The target was a PIN domain nuclease from Eggerthellaceae.

Target sequence: MGALVDTNVVIDALADRGEWADDAKSLLFLASQGKAHLAVSGSTLTDIYYLVNRYVYHDKARSLQVVSILLDSLSVADVGFGECLRGAHSGIRDFEDAVVAEAARRAGLDYIVTRNERDYRGSEVPVISPGAYLKKLLG

Starting minibinder sequence: MKDLKKIKKEFEKLFPNADPKLLEKLFRLAIVLVAIVYYDEDDEKFTEKTEDLMKFFKKIYEKFKKAQQ

Structure prediction before any mutation:
Amino acid sequence: MGALVDTNVVIDALADRGEWADDAKSLLFLASQGKAHLAVSGSTLTDIYYLVNRYVYHDKARSLQVVSILLDSLSVADVGFGECLRGAHSGIRDFEDAVVAEAARRAGLDYIVTRNERDYRGSEVPVISPGAYLKKLLG
Amino acid sequence: MKDLKKIKKEFEKLFPNADPKLLEKLFRLAIVLVAIVYYDEDDEKFTEKTEDLMKFFKKIYEKFKKAQQ
Repeated sequence: MGALVDTNVVIDALADRGEWADDAKSLLFLASQGKAHLAVSGSTLTDIYYLVNRYVYHDKARSLQVVSILLDSLSVADVGFGECLRGAHSGIRDFEDAVVAEAARRAGLDYIVTRNERDYRGSEVPVISPGAYLKKLLG
Repeated sequence: MKDLKKIKKEFEKLFPNADPKLLEKLFRLAIVLVAIVYYDEDDEKFTEKTEDLMKFFKKIYEKFKKAQQ
């Protein structure tokens, strides 16, 4: 059983954001220990690098260490021509989310983990909250 | 000054039977999660938050282990 976690879930863990931080951190912990198969899109990693470098470290080497640690624990769902083309014809409202959903489908993942389930309405891959997914893993 | 050796020793005590490779990954993850939020804080606060996170991860580890029985 595997899932794609969207960019906001990763940010919730890294920035200790609100009520979702604990569930997001728990998911990253389980992934780091090989107890959960979690994937991100490549754009999530470039977004994380940008945010950490711009707003936290202002240092390439330190910011790349964050990316490296995430890559130690997470796989990357590929985006190619097909994902972009299918995303462009998707019923999912936002193109970036549509491409993410196609990447999850191509990777054979069982879920997209997001705290904004509505953003992926129309996805062929089932959508689940971080807390609900954590319950599946623990339960 | 952040005393990472001391923090790592406390981390090892919480997971005494853990595979060393997985423990190192967990330690690196924990440090990154605390550092992003608390990188400007003094060493006592950084140590405190790191220890809080380690205890939180121990709690999740025990829940997962129990669910596998």

All structures and binding outcomes described here were predicted by computation, and none was measured.

## Design 1: Leu53Phe

Leu53Phe, in helix 3 of the binder, made the modelled interaction much weaker than in the starting sequence, which remained the working design. Leu53 had only grazed target Lys25, yet with phenylalanine there the binder could not be placed reliably. That marginal contact did not explain the loss, although the larger ring may have disturbed the binder's own packing.

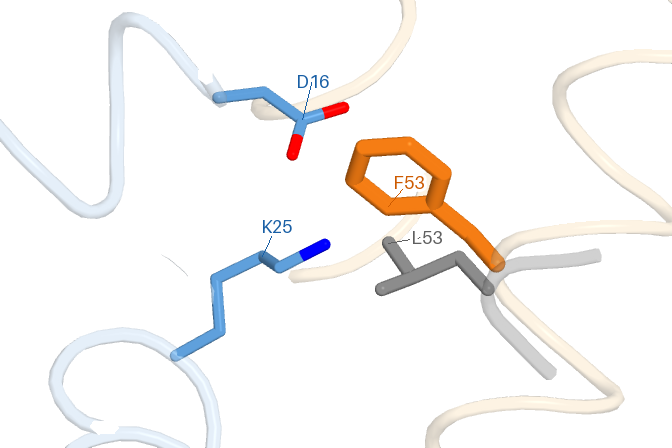
Leu53Phe, with the old side chain in gray, the new one in orange and target Asp16 and Lys25 in blue. Each close-up shows one of several predicted models, with close polar atoms joined by dashes; the discussion ignores those that don't recur across predictions.

## Design 2: Leu22Val/Phe57Ala

With Leu22Val/Phe57Ala, the modelled interaction got weaker, and the pair was discarded. In helix 2, Val22 still touched target Gln33 but lacked leucine's backbone hydrogen bond to it. In helix 3, Ala57 kept target Phe29 and lost target Lys25, while other contacts with that Phe29 shifted from helix 3 to helix 2. Either smaller side chain could have been responsible.

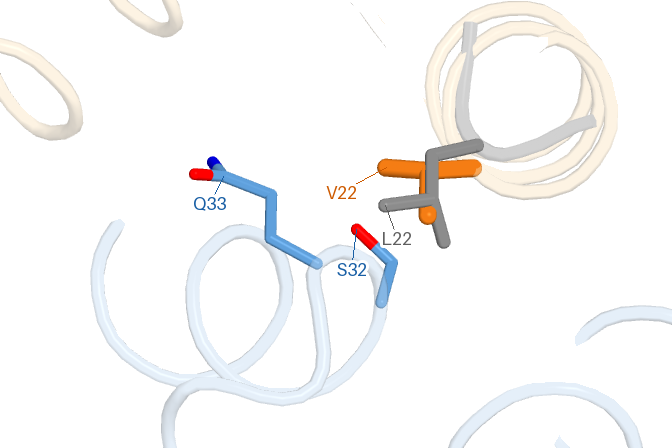
Leu22Val beside target Ser32 and Gln33.

## Design 3: Lys63Tyr/Ala67Glu

Lys63Tyr/Ala67Glu, near the end of helix 3, greatly weakened the modelled interaction and was not kept. Both original residues had rested against target Leu138, whereas the variant had no dependable binding geometry. The aromatic ring or the shift toward negative charge may have been unsuitable here.

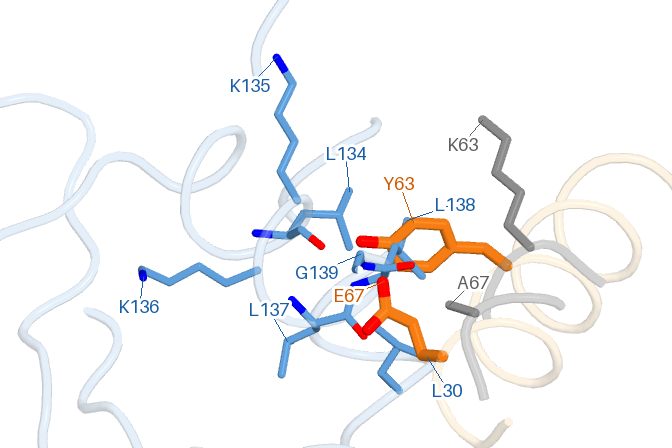
Lys63Tyr/Ala67Glu laid onto the earlier design's pose, with target Leu30 and Leu134 through Gly139.

## Design 4: Phe56Met

After Phe56Met in helix 3, the modelled interaction was about as strong as before, so Phe56 stayed. Methionine preserved the contact with target Asp22 and also reached target Lys25, suggesting that this position did not require an aromatic ring.

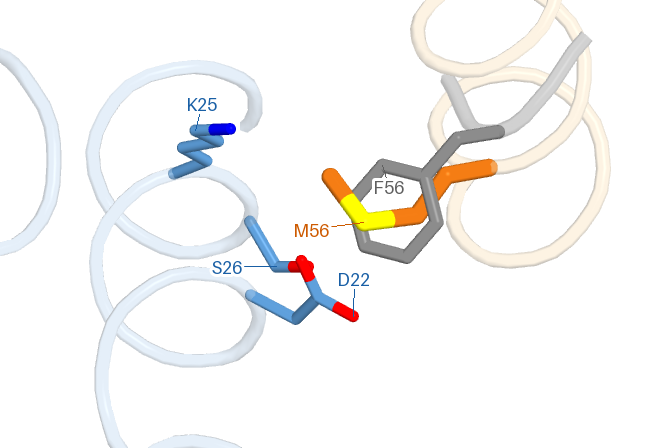
Phe56Met near target Asp22, Lys25 and Ser26.

## Design 5: Leu29Ala

Leu29Ala in helix 2 produced a far weaker modelled interaction and was dropped. Binder Leu29 had lain against target Leu28 and Ile69, and no convincing complex emerged with alanine. A methyl group was probably too short to cover this hydrophobic patch.

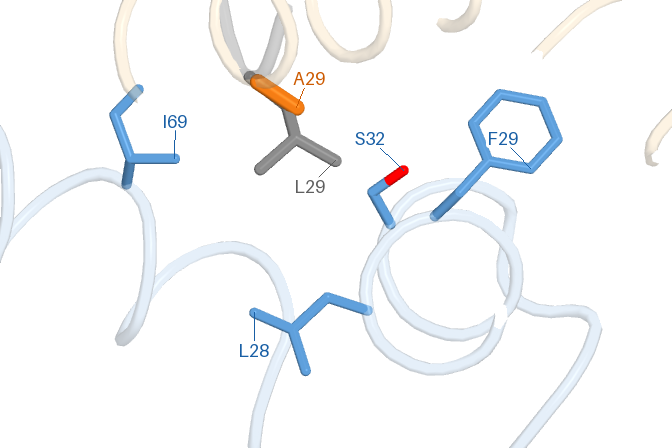
Leu29Ala among target Leu28, Phe29, Ser32 and Ile69.

## Design 6: Lys63Phe

The single mutation Lys63Phe left the modelled interaction much weaker, and the working design was unchanged. Lysine had contacted target Leu138, but with phenylalanine the binder's placement became uncertain. Together with design 3, this suggested that position 63 tolerated a rigid, uncharged ring poorly, despite its hydrophobic partner.

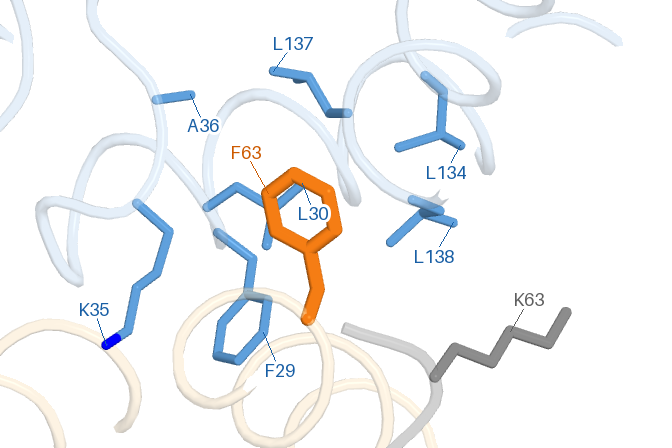
Lys63Phe laid onto the earlier design's pose, with target residues including Leu30, Lys35, Leu137 and Leu138.

## Design 7: Lys63Arg

Lys63Arg strengthened the modelled interaction and entered the working design. Arginine lay against target Leu138 just as lysine had, so the contacts did not explain the gain. Both residues offer a flexible chain with a positive tip, which may be why they fared better than the aromatic replacements.

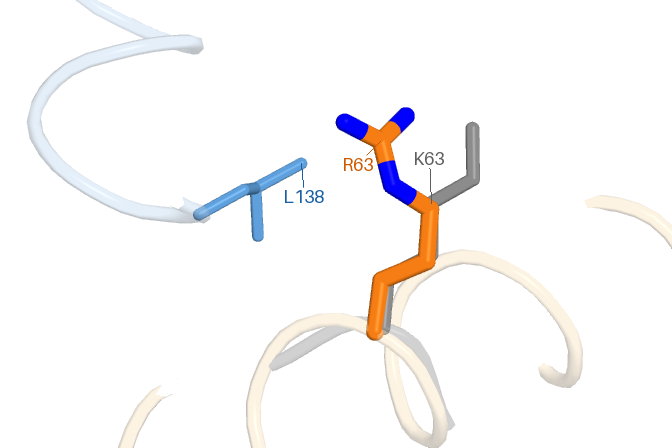
Lys63Arg next to target Leu138.

## Design 8: Leu26Ile/Phe56His

Leu26Ile/Phe56His made little difference to the modelled interaction and was set aside. In helix 2, Ile26 retained target Phe29 and added target Gln33. His56 exchanged packing against target Asp22 for a hydrogen bond to target Ser26. Both positions appeared tolerant, although opposing effects could have cancelled.

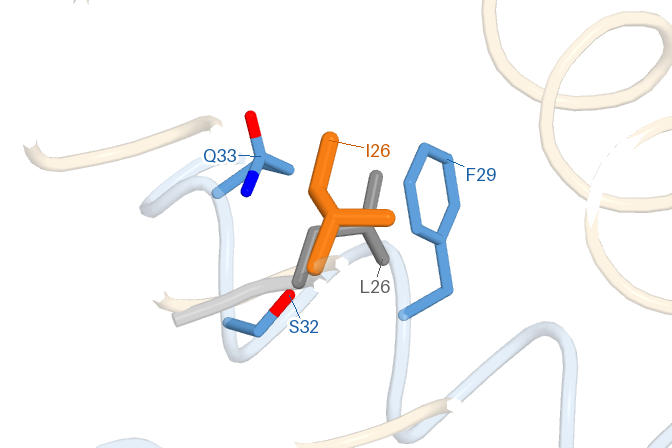
Leu26Ile with target Phe29, Ser32 and Gln33.

## Design 9: Phe64Tyr

With Phe64Tyr in helix 3, the modelled interaction got stronger, and the mutation was carried forward. Both rings sat against target Leu30, Lys35 and Leu138. Tyrosine's hydroxyl may have suited the partly polar edge of this patch, but no new hydrogen bond appeared to account for the gain.

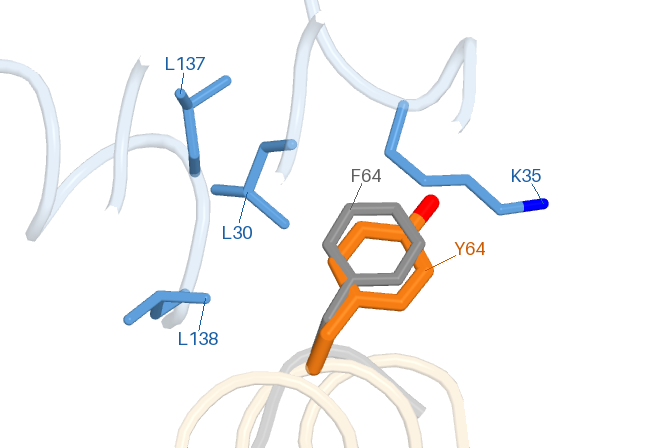
Phe64Tyr among target Leu30, Lys35, Leu137 and Leu138.

## Design 10: Ile60Val/Tyr64Trp

Ile60Val/Tyr64Trp gave a stronger modelled interaction and became part of the working design. Val60 kept isoleucine's contacts with target Ser26, Phe29 and Leu30, and Trp64 kept those with target Leu30, Lys35 and Leu138. The positions lie one turn apart on helix 3, so a smaller residue may have made room for a broader ring, but neither mutation was tested alone.

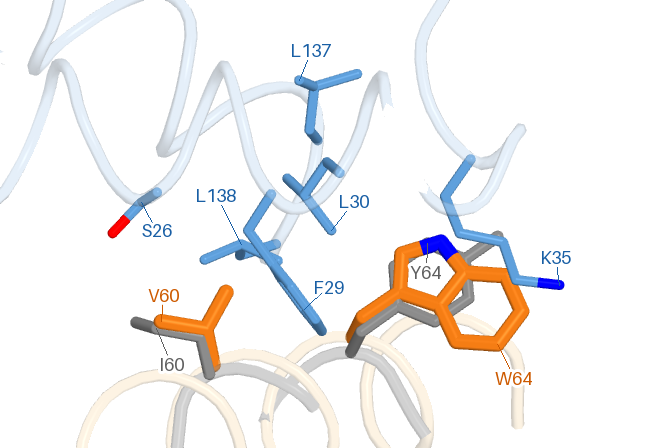
Ile60Val/Tyr64Trp with target Ser26, Phe29, Leu30, Lys35, Leu137 and Leu138.

## Design 11: Ala67Lys

Ala67Lys left the modelled interaction essentially unchanged and was not adopted. Alanine had touched only target Leu138, while lysine also reached target Leu137 and hydrogen bonded to the backbone of target Lys136. The cost of ordering a flexible side chain may have offset these additions.

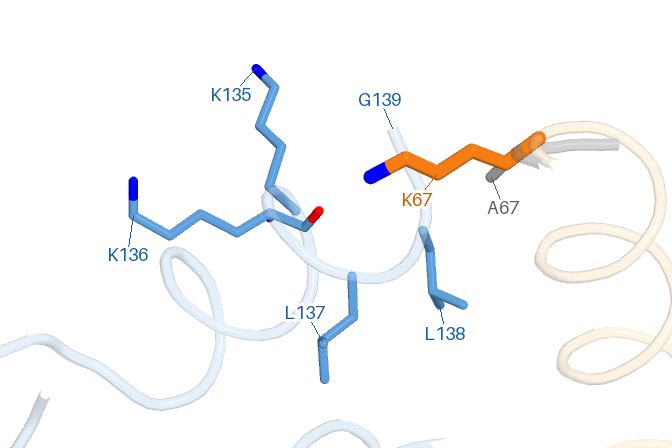
Ala67Lys alongside target Lys135 through Gly139.

## Design 12: Lys5Pro/Asp19Ser/Val32Met/Ala67Lys

When Lys5Pro/Asp19Ser/Val32Met/Ala67Lys was introduced, the modelled interaction grew stronger, and all four mutations were kept. In helix 2, Met32 retained valine's contacts with target Val66 and Ile69 and extended to target Leu14, although binder Leu29 lost target Ile69. Lys67 repeated its contacts from design 11. Position 5 in helix 1 and position 19 in a loop had no lasting target contact before or after. Since Ala67Lys alone had been neutral, methionine's longer hydrophobic reach was a plausible but unproven contributor.

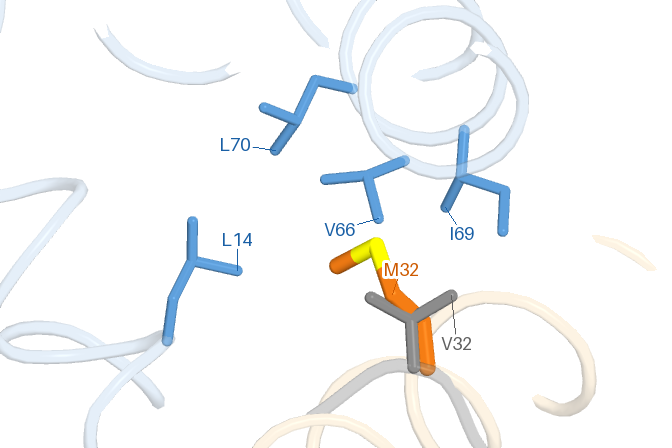
Val32Met among target Leu14, Val66, Ile69 and Leu70.

## Design 13: Leu33Phe/Tyr39Val/Trp64Tyr/Lys67Ala

Leu33Phe/Tyr39Val/Trp64Tyr/Lys67Ala weakened the modelled interaction and was rejected. In helix 2, Phe33 added target Lys25 and Leu28 to its existing partners, Ala13 and Leu14. Loop residue Val39 kept target Tyr57 but lost Val56. Tyr64 had the same partners as tryptophan, and Ala67 gave up target Lys136 and Leu137. Crowding at position 33 or reduced coverage by the smaller residues could have caused the decline.

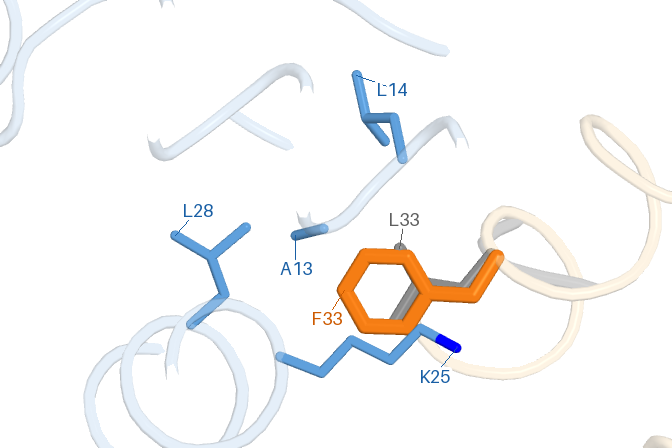
Leu33Phe near target Ala13, Leu14, Lys25 and Leu28.

## Design 14: Leu22Ile/Ala35Val/Phe56Trp/Phe57Tyr

With Leu22Ile/Ala35Val/Phe56Trp/Phe57Tyr, the modelled interaction got far weaker, and none of the mutations was retained. Ile22 lost the backbone hydrogen bond to target Gln33, and Tyr57 lost contact with target Lys25. Meanwhile, Val35 in helix 2 settled more closely against target Tyr57, and Trp56 added a hydrogen bond to target Ser26. The losses echoed design 2 and cast suspicion on positions 22 and 57, without excluding the other mutations.

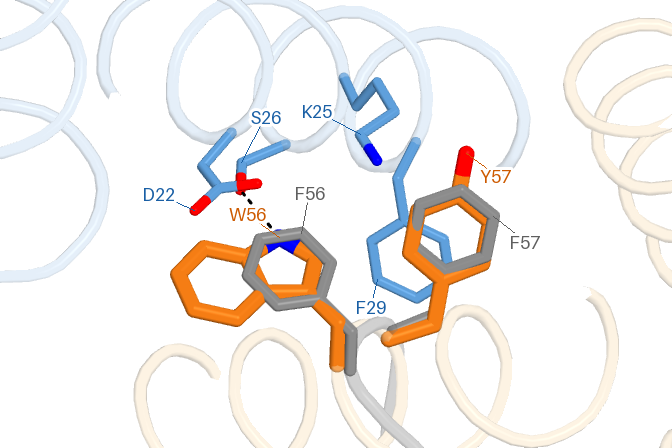
Phe56Trp/Phe57Tyr with target Asp22, Lys25, Ser26 and Phe29.

## Design 15: Lys2Pro/Leu26Ala/Ala35Asp/Tyr39Ala

Lys2Pro/Leu26Ala/Ala35Asp/Tyr39Ala made the modelled interaction stronger and was taken into the working design. Whereas Ala35 had scarcely reached target Tyr57, Asp35 packed against it, hydrogen bonded to it and formed a salt bridge with target Arg62. Ala26 still touched target Phe29, Ala39 gave up packing against target Val56 and Tyr57, and position 2 made no persistent contact. Binder Phe57 also lost target Lys25, so that contact was apparently dispensable. The well-matched carboxylate offered the likeliest explanation for the gain, though its effect was not isolated.

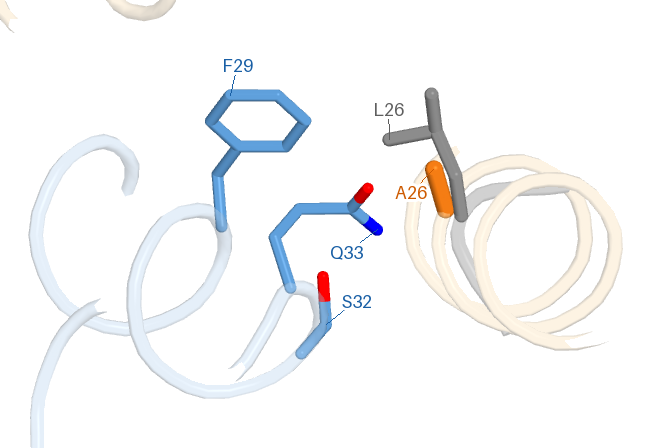
Leu26Ala beside target Phe29, Ser32 and Gln33.

## Design 16: Ala26Gly

Following Ala26Gly, the modelled interaction held roughly steady, and alanine was retained. Glycine lost the packing against target Phe29 and only brushed target Ser32 and Gln33. As with the earlier substitutions here, the result suggested that the side chain at binder position 26 mattered little.

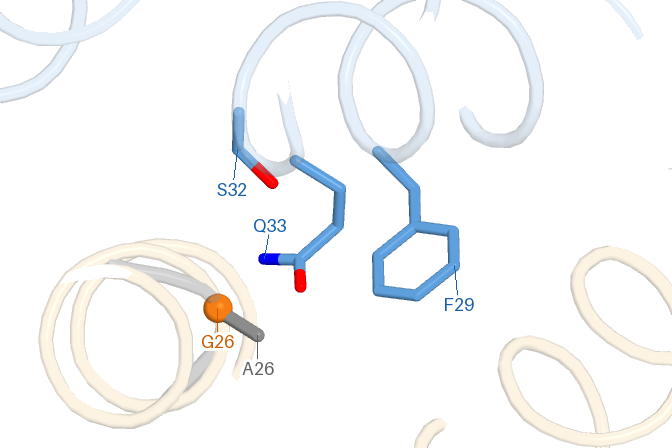
Ala26Gly near target Phe29, Ser32 and Gln33.

## Design 17: Glu12Lys/Lys21Glu/Glu41Asn/Tyr61His

Glu12Lys/Lys21Glu/Glu41Asn/Tyr61His had no appreciable effect on the modelled interaction and was not carried forward. The first three positions made no stable target contact in either form. In helix 3, His61 preserved tyrosine's contact with target Phe29 and added a hydrogen bond to target Lys35, which may merely have replaced bonds to water.

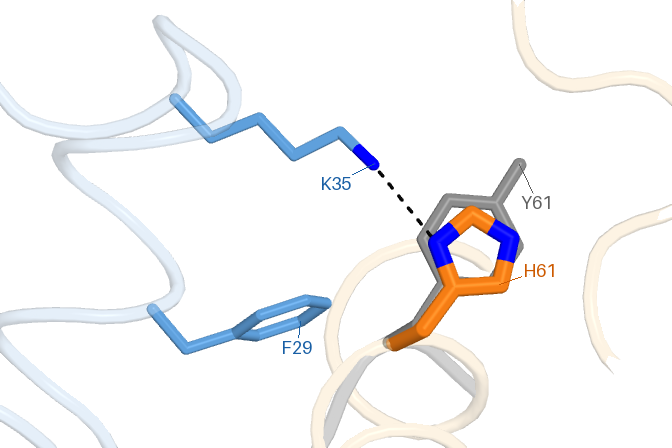
Tyr61His with target Phe29 and Lys35.

## The resulting binder and the target's preferences

Design 15 was the best overall, with a confidently predicted interface and a far stronger modelled interaction than the starting binder. It carried Lys2Pro/Lys5Pro/Asp19Ser/Leu26Ala/Val32Met/Ala35Asp/Tyr39Ala/Ile60Val/Lys63Arg/Phe64Trp/Ala67Lys.

Final sequence: MPDLPKIKKEFEKLFPNASPKLLEKAFRLAIMLVDIVYADEDDEKFTEKTEDLMKFFKKVYERWKKKQQ

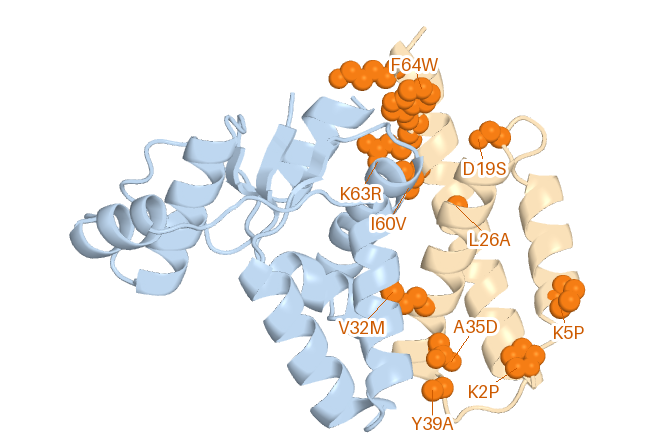
The final complex, with the target in pale blue, the binder in pale orange and side chains that differ from the start as orange spheres.

On helix 2, the predictions favored a hydrophobic face bordered by polar contacts. Binder Leu29 covered target Leu28 and Phe29, while Met32, Leu33, Ile36 and Val37 covered a surface including target Ala13, Leu14, Ala15, Val66 and Ile69. At the edges, binder Asp35 paired with target Tyr57 and Arg62, binder Arg28 formed a salt bridge with target Asp72, and binder Leu22 kept its backbone hydrogen bond to target Gln33. Support for Met32 and Asp35 came only from combined mutations.

On helix 3, the predictions favored arginine at position 63 and a large aromatic residue at 64 against the patch around target Leu138. Tyrosine improved on phenylalanine at 64, and tryptophan together with Val60 did better still. Binder Phe57, Val60 and Tyr61 supplied nonpolar packing around target Phe29. Binder positions 26 and 56 accepted several side chains, and extra hydrogen bonds from 56, 61 or 67 brought no clear benefit.

The predictions argued most clearly against shortening binder Leu29 to alanine or placing phenylalanine at 53 or 63. More tentatively, they disfavored changing Leu22 and Phe57 together, and the combinations containing Phe33 or Glu67.